# A minibinder on the helices and loop of FliJ

The surface this binder covers on the flagellar protein FliJ from Salimicrobium consists of two helical stretches and the loop between them. Aliphatic side chains cluster around the loop, with a glutamine-rich helical face alongside. The 72-residue minibinder meets this surface with its second and third helices.

Target sequence: MNINAFLNLKKFKEREKDQMQKNYQAAVDTFEEKATSLYNLLKEKEELEMKIDDNLSGGMVDLSSIQHHQYAVQMVEDEVKQLHPRVQEARFKMNELEDQRNEAFKQVKKYEKLIELKIEEHSSWLKKEEAREMDEISLQQYSNRVNR

Starting binder: MSKEEREFKKILKKAQKQLEKVKKEHPELAGFVEVPTQIIGYIQELVATKGNYPAAIAVAEQMYAQLTGILA

Structure prediction before any mutation:
């Protein structure tokens, strides 16, 4: 296979790599969106729990207020339970696409290496061919002088 | 055991007894009693970590009154 064929294959693999990078980045964005949503829910829960703590630390403890905030905590906990598997799914998908992107990068590097080796083989061949031609010329020049 | 600790355990036991009675006599309120159960955990943790017996006793007393009113 000549060097132009390797260059064309490398270009094709570079396009595949670019597509896998785009797919991976979209999965990263999705994971980060869902992870941020989970973080916000956990922060909301913490703020509600702090309101319960404030009530308990104040001079007038009010069970109705504590119950109200605890019901809100329970609702947030239910949302966390529903969202947590979505975050894990997004993380798994992101990791899967990272592997696919890494494989595509390896394929590009494979053809880069093959092209380097082909260039080196051709260069080495040219140097050997040039040396053989010089030897032929020298033998011809010597032969001409001797038959004289 | 401190005086406050004994007082808390006594009122807590009374509130827990009323809670169990509500669960038995009013099965339609099963969803309602989940939060009082959680609050009992809160006040037990409050005394264990901060020793705030006055707040814990006040919560338990209000809960006892609330649950007693439901049973009336």
């Amino acid at each position: 296979m000549n060097i132009n064929a390797f260059l064309n294959l490398k270009k094709f693999k570079e396009r595949e790599k670019d597509q896998m990078q785009k797919n991976y980045q979209a999965a990263v964005d999705t994971f980060e969106e869902k992870a941020t949503s989970l973080y916000n829910l956990l922060k909301e829960k913490e703020e509600l729990e702090m309101k319960i703590d404030d009530n308990l630390s104040g001079g007038m403890v009010d069970l109705s207020s504590i119950q109200h905030h605890q019901y809100a905590v329970q609702m947030v906990e239910d949302e966390v339970k529903q969202l947590h598997p979505r975050v894990q799914e997004a993380r798994f998908k992101m990791n899967e696409l990272e592997d696919q992107r890494n494989e595509a990068f390896k394929q590009v590097k494979k053809y880069e290496k093959l092209i380097e080796l082909k260039i080196e083989e051709h260069s080495s061949w040219l140097k050997k061919e040039e040396a053989r031609e010089m030897d032929e010329i020298s033998l011809q020049q010597y032969s001409n002088r001797v038959n004289r | 055991m401190s005086k406050e600790e004994r007082e808390f355990k006594k009122i807590l036991k009374k509130a827990q007894k009323q809670l169990e009675k509500v669960k038995k006599e009013h099965p339609e309120l099963a969803g309602f009693v989940e939060v009082p159960t959680q609050i009992i955990g809160y006040i037990q943790e409050l005394v264990a970590t901060k020793g705030n017996y006055p707040a814990a006793i006040a919560v338990a007393e209000q809960m006892y009154a609330q649950l007693t009113g439901i049973l009336a």

All structures and outcomes here come from computer prediction, and none from an assay. Each step alters the best design so far and is compared with it, and only improvements are carried forward.

## The glutamine face and the edge of the loop

The first step combines F32E, Q38R and A58P. In the binder, the Phe32 backbone hydrogen-bonds to target Tyr71, Gln38 hydrogen-bonds to target Gln70, and Ala58 rests on target Val61. With these in place, the target is predicted to be engaged far less well, and no reliable complex emerges. Proline may disrupt the third helix, though the three effects cannot be separated.

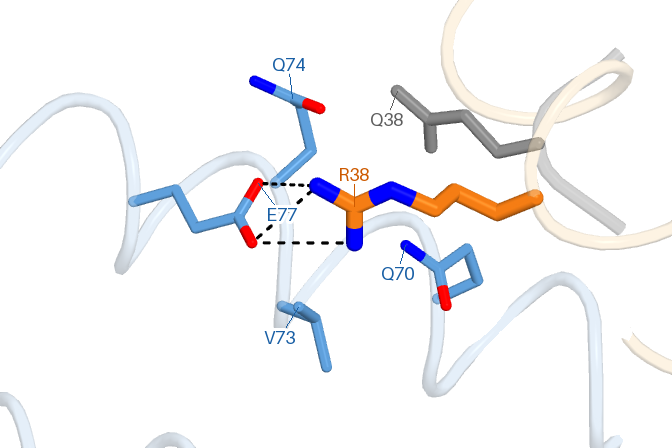
Q38R near target Gln70, Gln74 and Glu77, with the old side chain gray, the new one orange and target residues blue. Only one of the repeated predictions is pictured each time, with dashes for its possible hydrogen bonds; the description keeps to bonds found in a majority of the models.

A58G alone removes the methyl group that lies against target Val61. The predicted result is a setback, with no dependable binding geometry. Glycine, like proline, is a poor helix former, so the alanine may matter as much for the helix as for the contact.

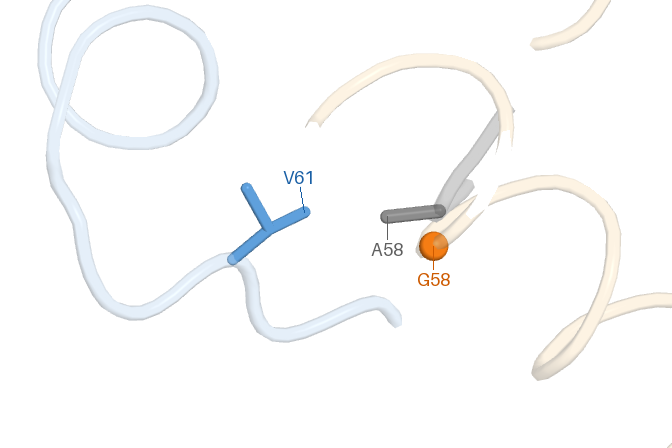
A58G beside target Val61.

Next come E34L, I39F and Q62R. Binder Glu34 hydrogen-bonds to target Gln74, and binder Ile39 packs against target Leu63, Ile66 and Gln67. Binder Gln62 hydrogen-bonds to the backbone of target Val61 and Leu63. The variant is expected to associate far less readily, and its placement is uncertain. Crowding at position 39 or lost hydrogen bonds could be responsible.

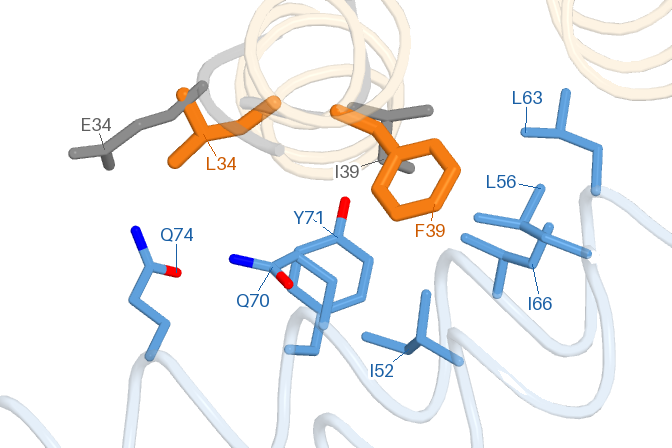
I39F and E34L, overlaid on the earlier pose, near target Leu63, Ile66 and Gln74.

Q38V, I39L and V59K alter the same Gln38 and Ile39, along with binder Val59, which grazes target Leu56, Val61, Leu63 and Ile66. Under these substitutions, predicted affinity falls steeply and the model finds no convincing fit. A lysine among so many nonpolar groups is one plausible cause.

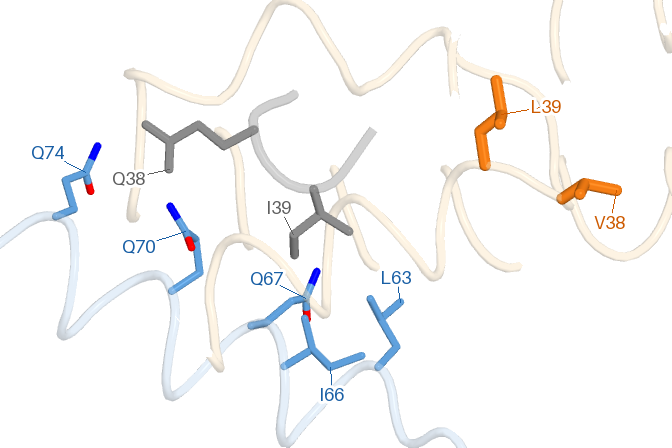
I39L and Q38V, overlaid on the earlier pose, near target Ile66, Gln67 and Gln70.

Q38T shortens the binder side chain that packs against and hydrogen-bonds to target Gln70. With threonine in place, the modelled engagement improves, and Q38T is kept. Thr38 retains the packing without that hydrogen bond, while binder Ala58 loses touch with target Val61. The contacts do not explain the gain.

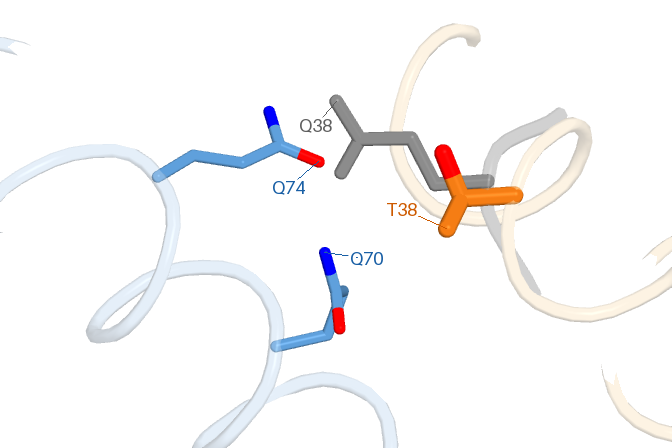
Q38T beside target Gln70 and Gln74.

## The aliphatic patch

I39K puts a charged side chain where binder Ile39 meets target Leu63, Ile66 and Gln67. The computed verdict is a large setback, without a trustworthy complex. These neighbors offer no opposite charge, so burying a lysine among them is probably costly.

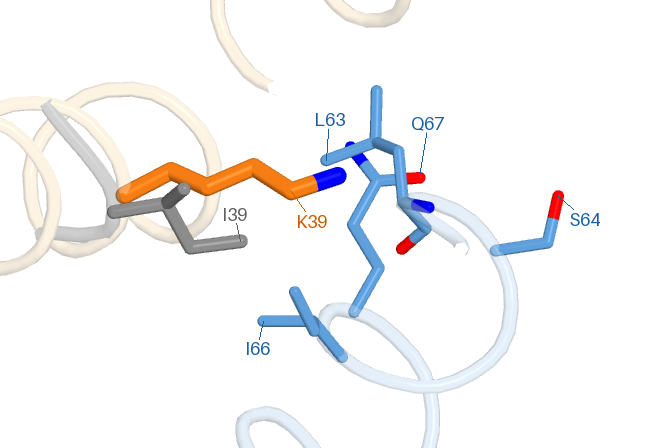
I39K, overlaid on the earlier pose, among target Leu63, Ile66 and Gln67.

Y42F, L46V and M63A each trim a binder side chain. Tyr42 packs against target Ile52 and Gln70, and now also hydrogen-bonds to the latter. Leu46 covers target Leu56, and Met63 meets target Leu63. This variant is predicted to associate much less readily and has no settled position. Thinning several contacts together may leave too little to hold it.

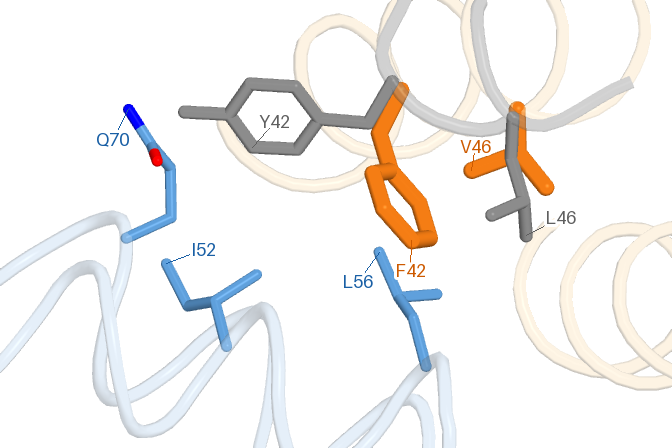
Y42F and L46V, overlaid on the earlier pose, facing target Ile52, Leu56 and Gln70.

P36S, I39T and L46F replace binder Pro36, which brushes target Gln67, along with Ile39 on the patch and Leu46 on target Leu56. Predicted affinity goes down. Ser36 and Phe46 keep their predecessors' contacts, but Thr39 only skims target Leu63, Ile66 and Gln70. Binder Tyr42 loses its hydrogen bond, while binder Gln66 gains contact with target Leu63. Looser packing at position 39 is a likely contributor.

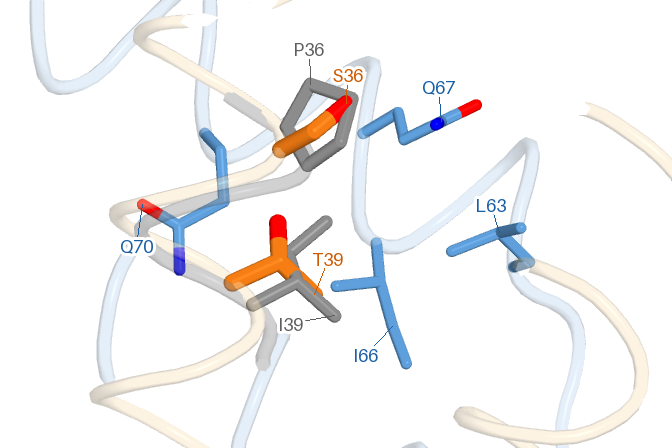
I39T and P36S near target Leu63, Ile66, Gln67 and Gln70.

## The loop backbone and the flanking helices

Q62L removes the binder amide that hydrogen-bonds to the backbone of target Val61 and Leu63. With leucine there, the target is engaged far more poorly in the model, and no clear binding mode remains. Leucine is similar in size but cannot make these bonds, which suggests that the loop needs a polar partner.

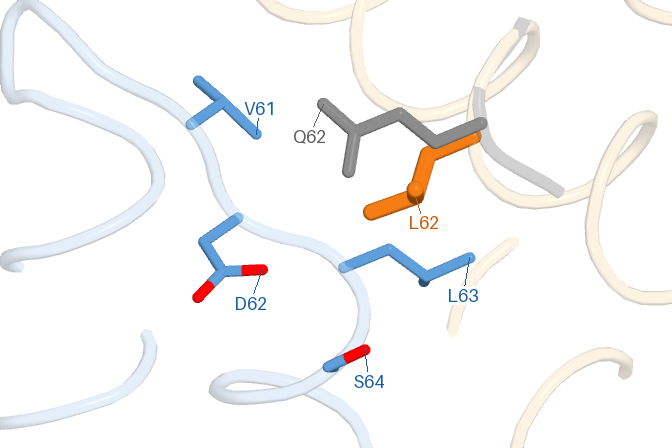
Q62L, overlaid on the earlier pose, beside target Val61, Asp62 and Leu63.

The next step joins E34K, Y42W and N52M. Binder Glu34 now only grazes target Gln74, binder Tyr42 spans target Ile52 and Gln70, and Asn52, in a binder loop, lightly touches target Leu56. Together they bring a large predicted setback and no reliable structure for the pair. Tryptophan may be too bulky here, although it is not tested alone.

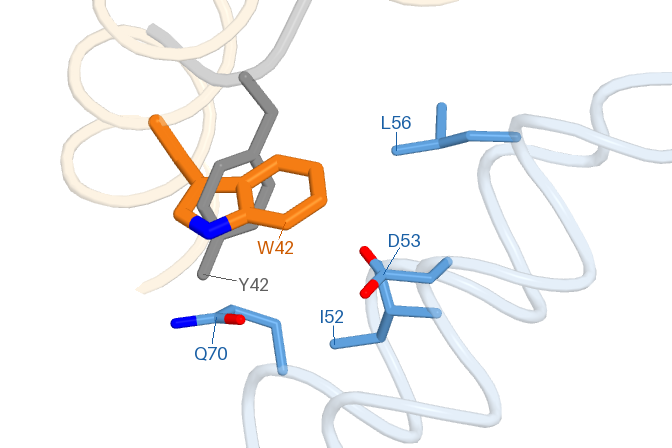
Y42W near target Ile52, Asp53, Leu56 and Gln70.

P36N and Y42I replace the binder proline beside target Gln67 and that same tyrosine. The variant is expected to associate more readily, and both substitutions are carried forward. Asn36 hydrogen-bonds to target Gln67, while Ile42 makes only glancing contact with target Leu56 and Gln70. Binder Thr38 gains a hydrogen bond to target Gln74, binder Ile39 reaches target Gln70, and binder Asn52 bonds to the backbone of target Leu56. Removing a helical proline and a large ring may let the surfaces settle together, but neither can be credited alone.

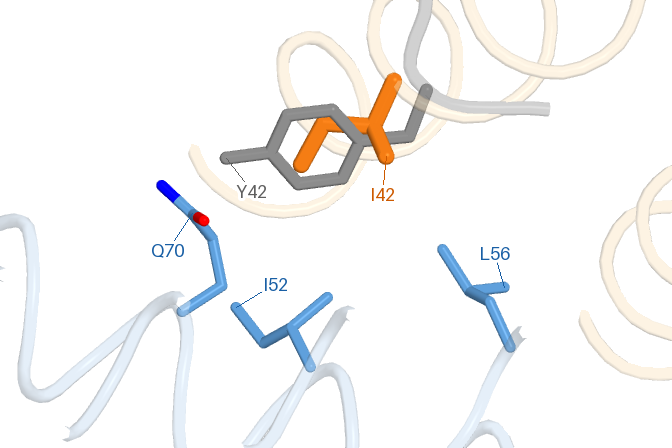
Y42I near target Ile52, Leu56 and Gln70.

## The center and rim of the interface

E34F and I39V change binder Glu34, at the margin of target Gln74, and binder Ile39, which contacts target Leu63, Ile66, Gln67 and Gln70. Predicted affinity holds about steady, so neither is kept. Phe34 lies against target Gln74, while Val39 retains only target Ile66 and Gln70. Both may be tolerated, or a gain at the rim may offset a loss at the center.

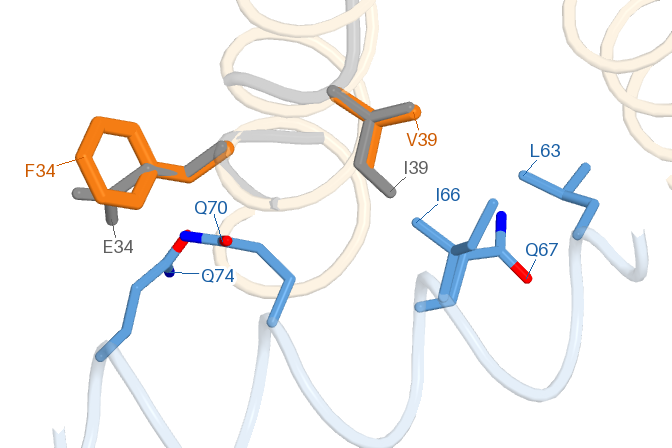
I39V and E34F near target Ile66, Gln70 and Gln74.

F32W, V59L and Q62M replace binder Phe32, now just brushing target Gln67, binder Val59, on target Val61, and binder Gln62, on the loop backbone. With these in place, modelled engagement weakens. Trp32 packs against target Gln67 and Tyr71, and Leu59 against target Val61, Leu63 and Ile66. Met62 still touches target Leu63 but makes no hydrogen bonds, and binder Val35, Ile39 and Asn52 each lose an interaction. The added packing apparently fails to make up for these losses.

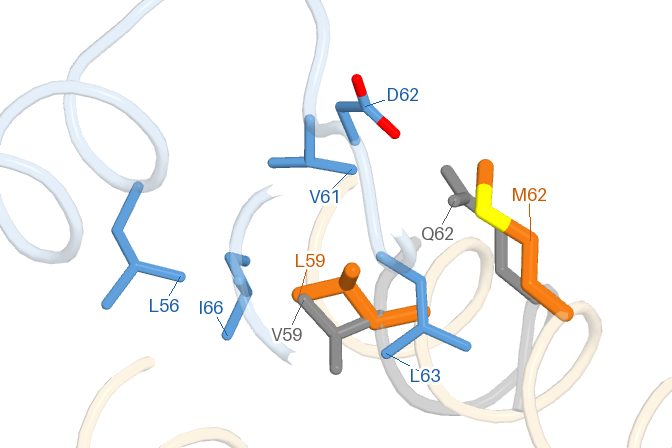
V59L and Q62M beside target Val61, Leu63 and Ile66.

E34K, T38R and L46H follow. Binder Glu34 grazes target Gln74, binder Thr38 packs against target Gln70 and hydrogen-bonds to Gln74, and binder Leu46 covers target Leu56. The computed result is an improvement, and all three are kept. Arg38 lies along target Gln70 and Gln74 and forms a salt bridge with target Glu77, while Lys34 and His46 keep the earlier contacts. Binder Lys50 pairs with target Asp53 and binder Ala55 meets target Leu56, although binder Ile39 leaves target Leu63.

Better charge matching probably helps. Arg38 and Lys34 each appeared in an earlier losing combination, which shows how little a combined result says about one member.

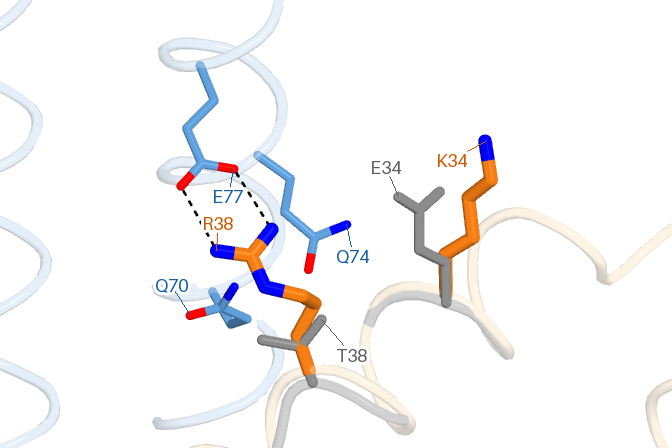
T38R and E34K facing target Gln70, Gln74 and Glu77.

## Around target Gln67, Leu63 and Leu56

F32Q and M63I replace binder Phe32, at the fringe of target Gln67, and binder Met63, on target Leu63. The variant is predicted to associate about as readily as the best design so far, which stays unchanged. Gln32 finds no steady partner, and Ile63 preserves the nonpolar contact. Binder Gln62 loses its bond to target Val61 but keeps the one to Leu63, so part of that grip seems dispensable.

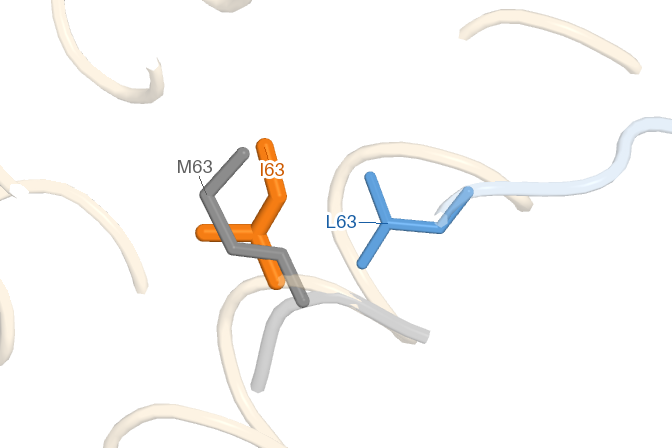
M63I against target Leu63.

A55E and Q62M alter binder Ala55, which rests on target Leu56, and the loop-binding Gln62. Under this pair, predicted affinity drops sharply. The binder adopts a different pose, with Glu55 against target Leu63 and Met62 against target Gln70 and Gln74. A charge beside a leucine and the loss of backbone bonds could both disfavor the original arrangement.

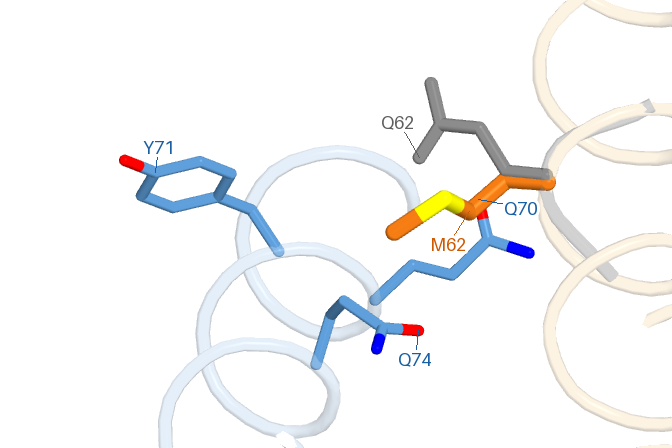
Q62M near target Gln70, Tyr71 and Gln74, with the old binder overlaid on the new pose.

F32H exchanges the binder ring that brushes target Gln67 for a more polar one. With histidine in place, the target is engaged about equally well in the model, and the substitution is not kept. His32 makes the same faint contact, suggesting that this side chain contributes little.

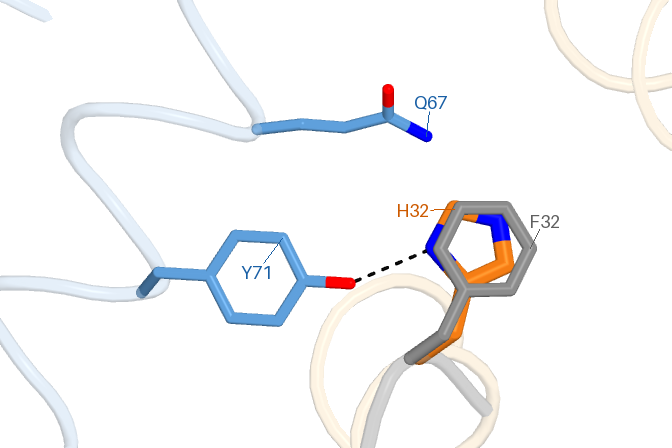
F32H near target Gln67 and Tyr71.

I42P and M63K replace binder Ile42, lightly touching target Ile52, Leu56 and Gln70, and binder Met63, on target Leu63. The predicted outcome is a large setback, with no credible docked structure. Proline may distort the second helix, and lysine places a charge against a nonpolar partner. Either could suffice.

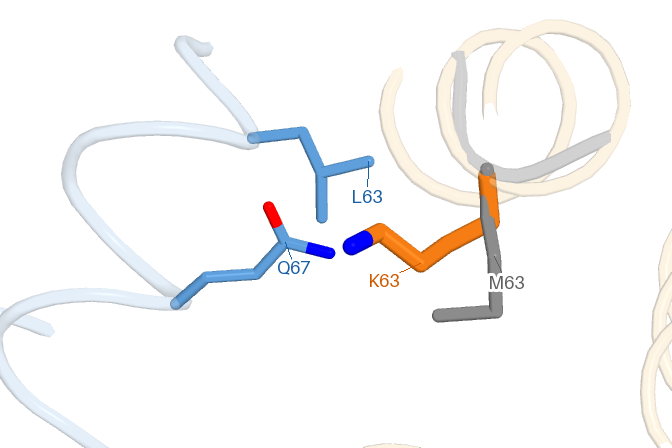
M63K, overlaid on the earlier pose, near target Leu63 and Gln67.

## What the target favors

The best design overall differs from the start by E34K, P36N, Q38R, Y42I and L46H. It is predicted to bind far better, with a confidently modelled interface.

Final binder: MSKEEREFKKILKKAQKQLEKVKKEHPELAGFVKVNTRIIGIIQEHVATKGNYPAAIAVAEQMYAQLTGILA

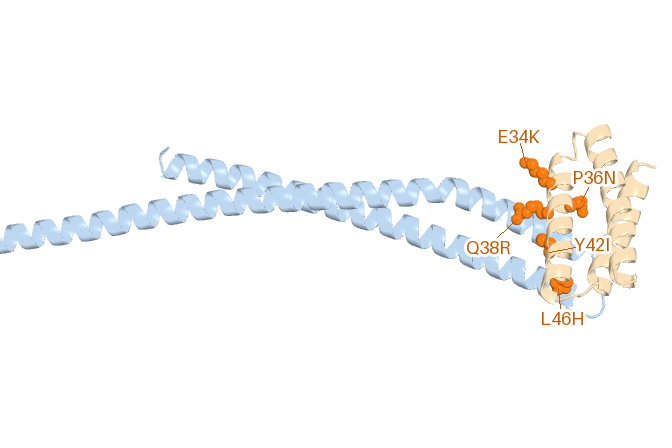
The whole final complex, with the target pale blue, the binder pale orange and side chains that differ from the start as orange spheres.

The predictions favor a nonpolar center. Binder position 39 suits a branched aliphatic residue against target Ile66 and Gln70, and position 63 suits methionine or isoleucine against target Leu63. The best design also sets its Val35 against target Gln70 and Tyr71, its Ala58 and Val59 against target Val61, and its His46 and Ala55 against target Leu56.

Around this center, they favor matched polar groups, above all glutamine at binder position 62 for the target's loop backbone. Binder Asn36 and Gln66 hydrogen-bond to target Gln67, and binder Asn52 to the backbone of target Leu56. Binder Arg38 and Lys50 pair with target Glu77 and Asp53. Binder positions 32 and 34 appear permissive, and position 42 needs no aromatic ring.

Single substitutions argue against lysine at binder position 39, leucine at 62 and glycine at 58. Combined steps suggest, less firmly, avoiding new prolines in the contact helices and charges at binder positions 55, 59 and 63.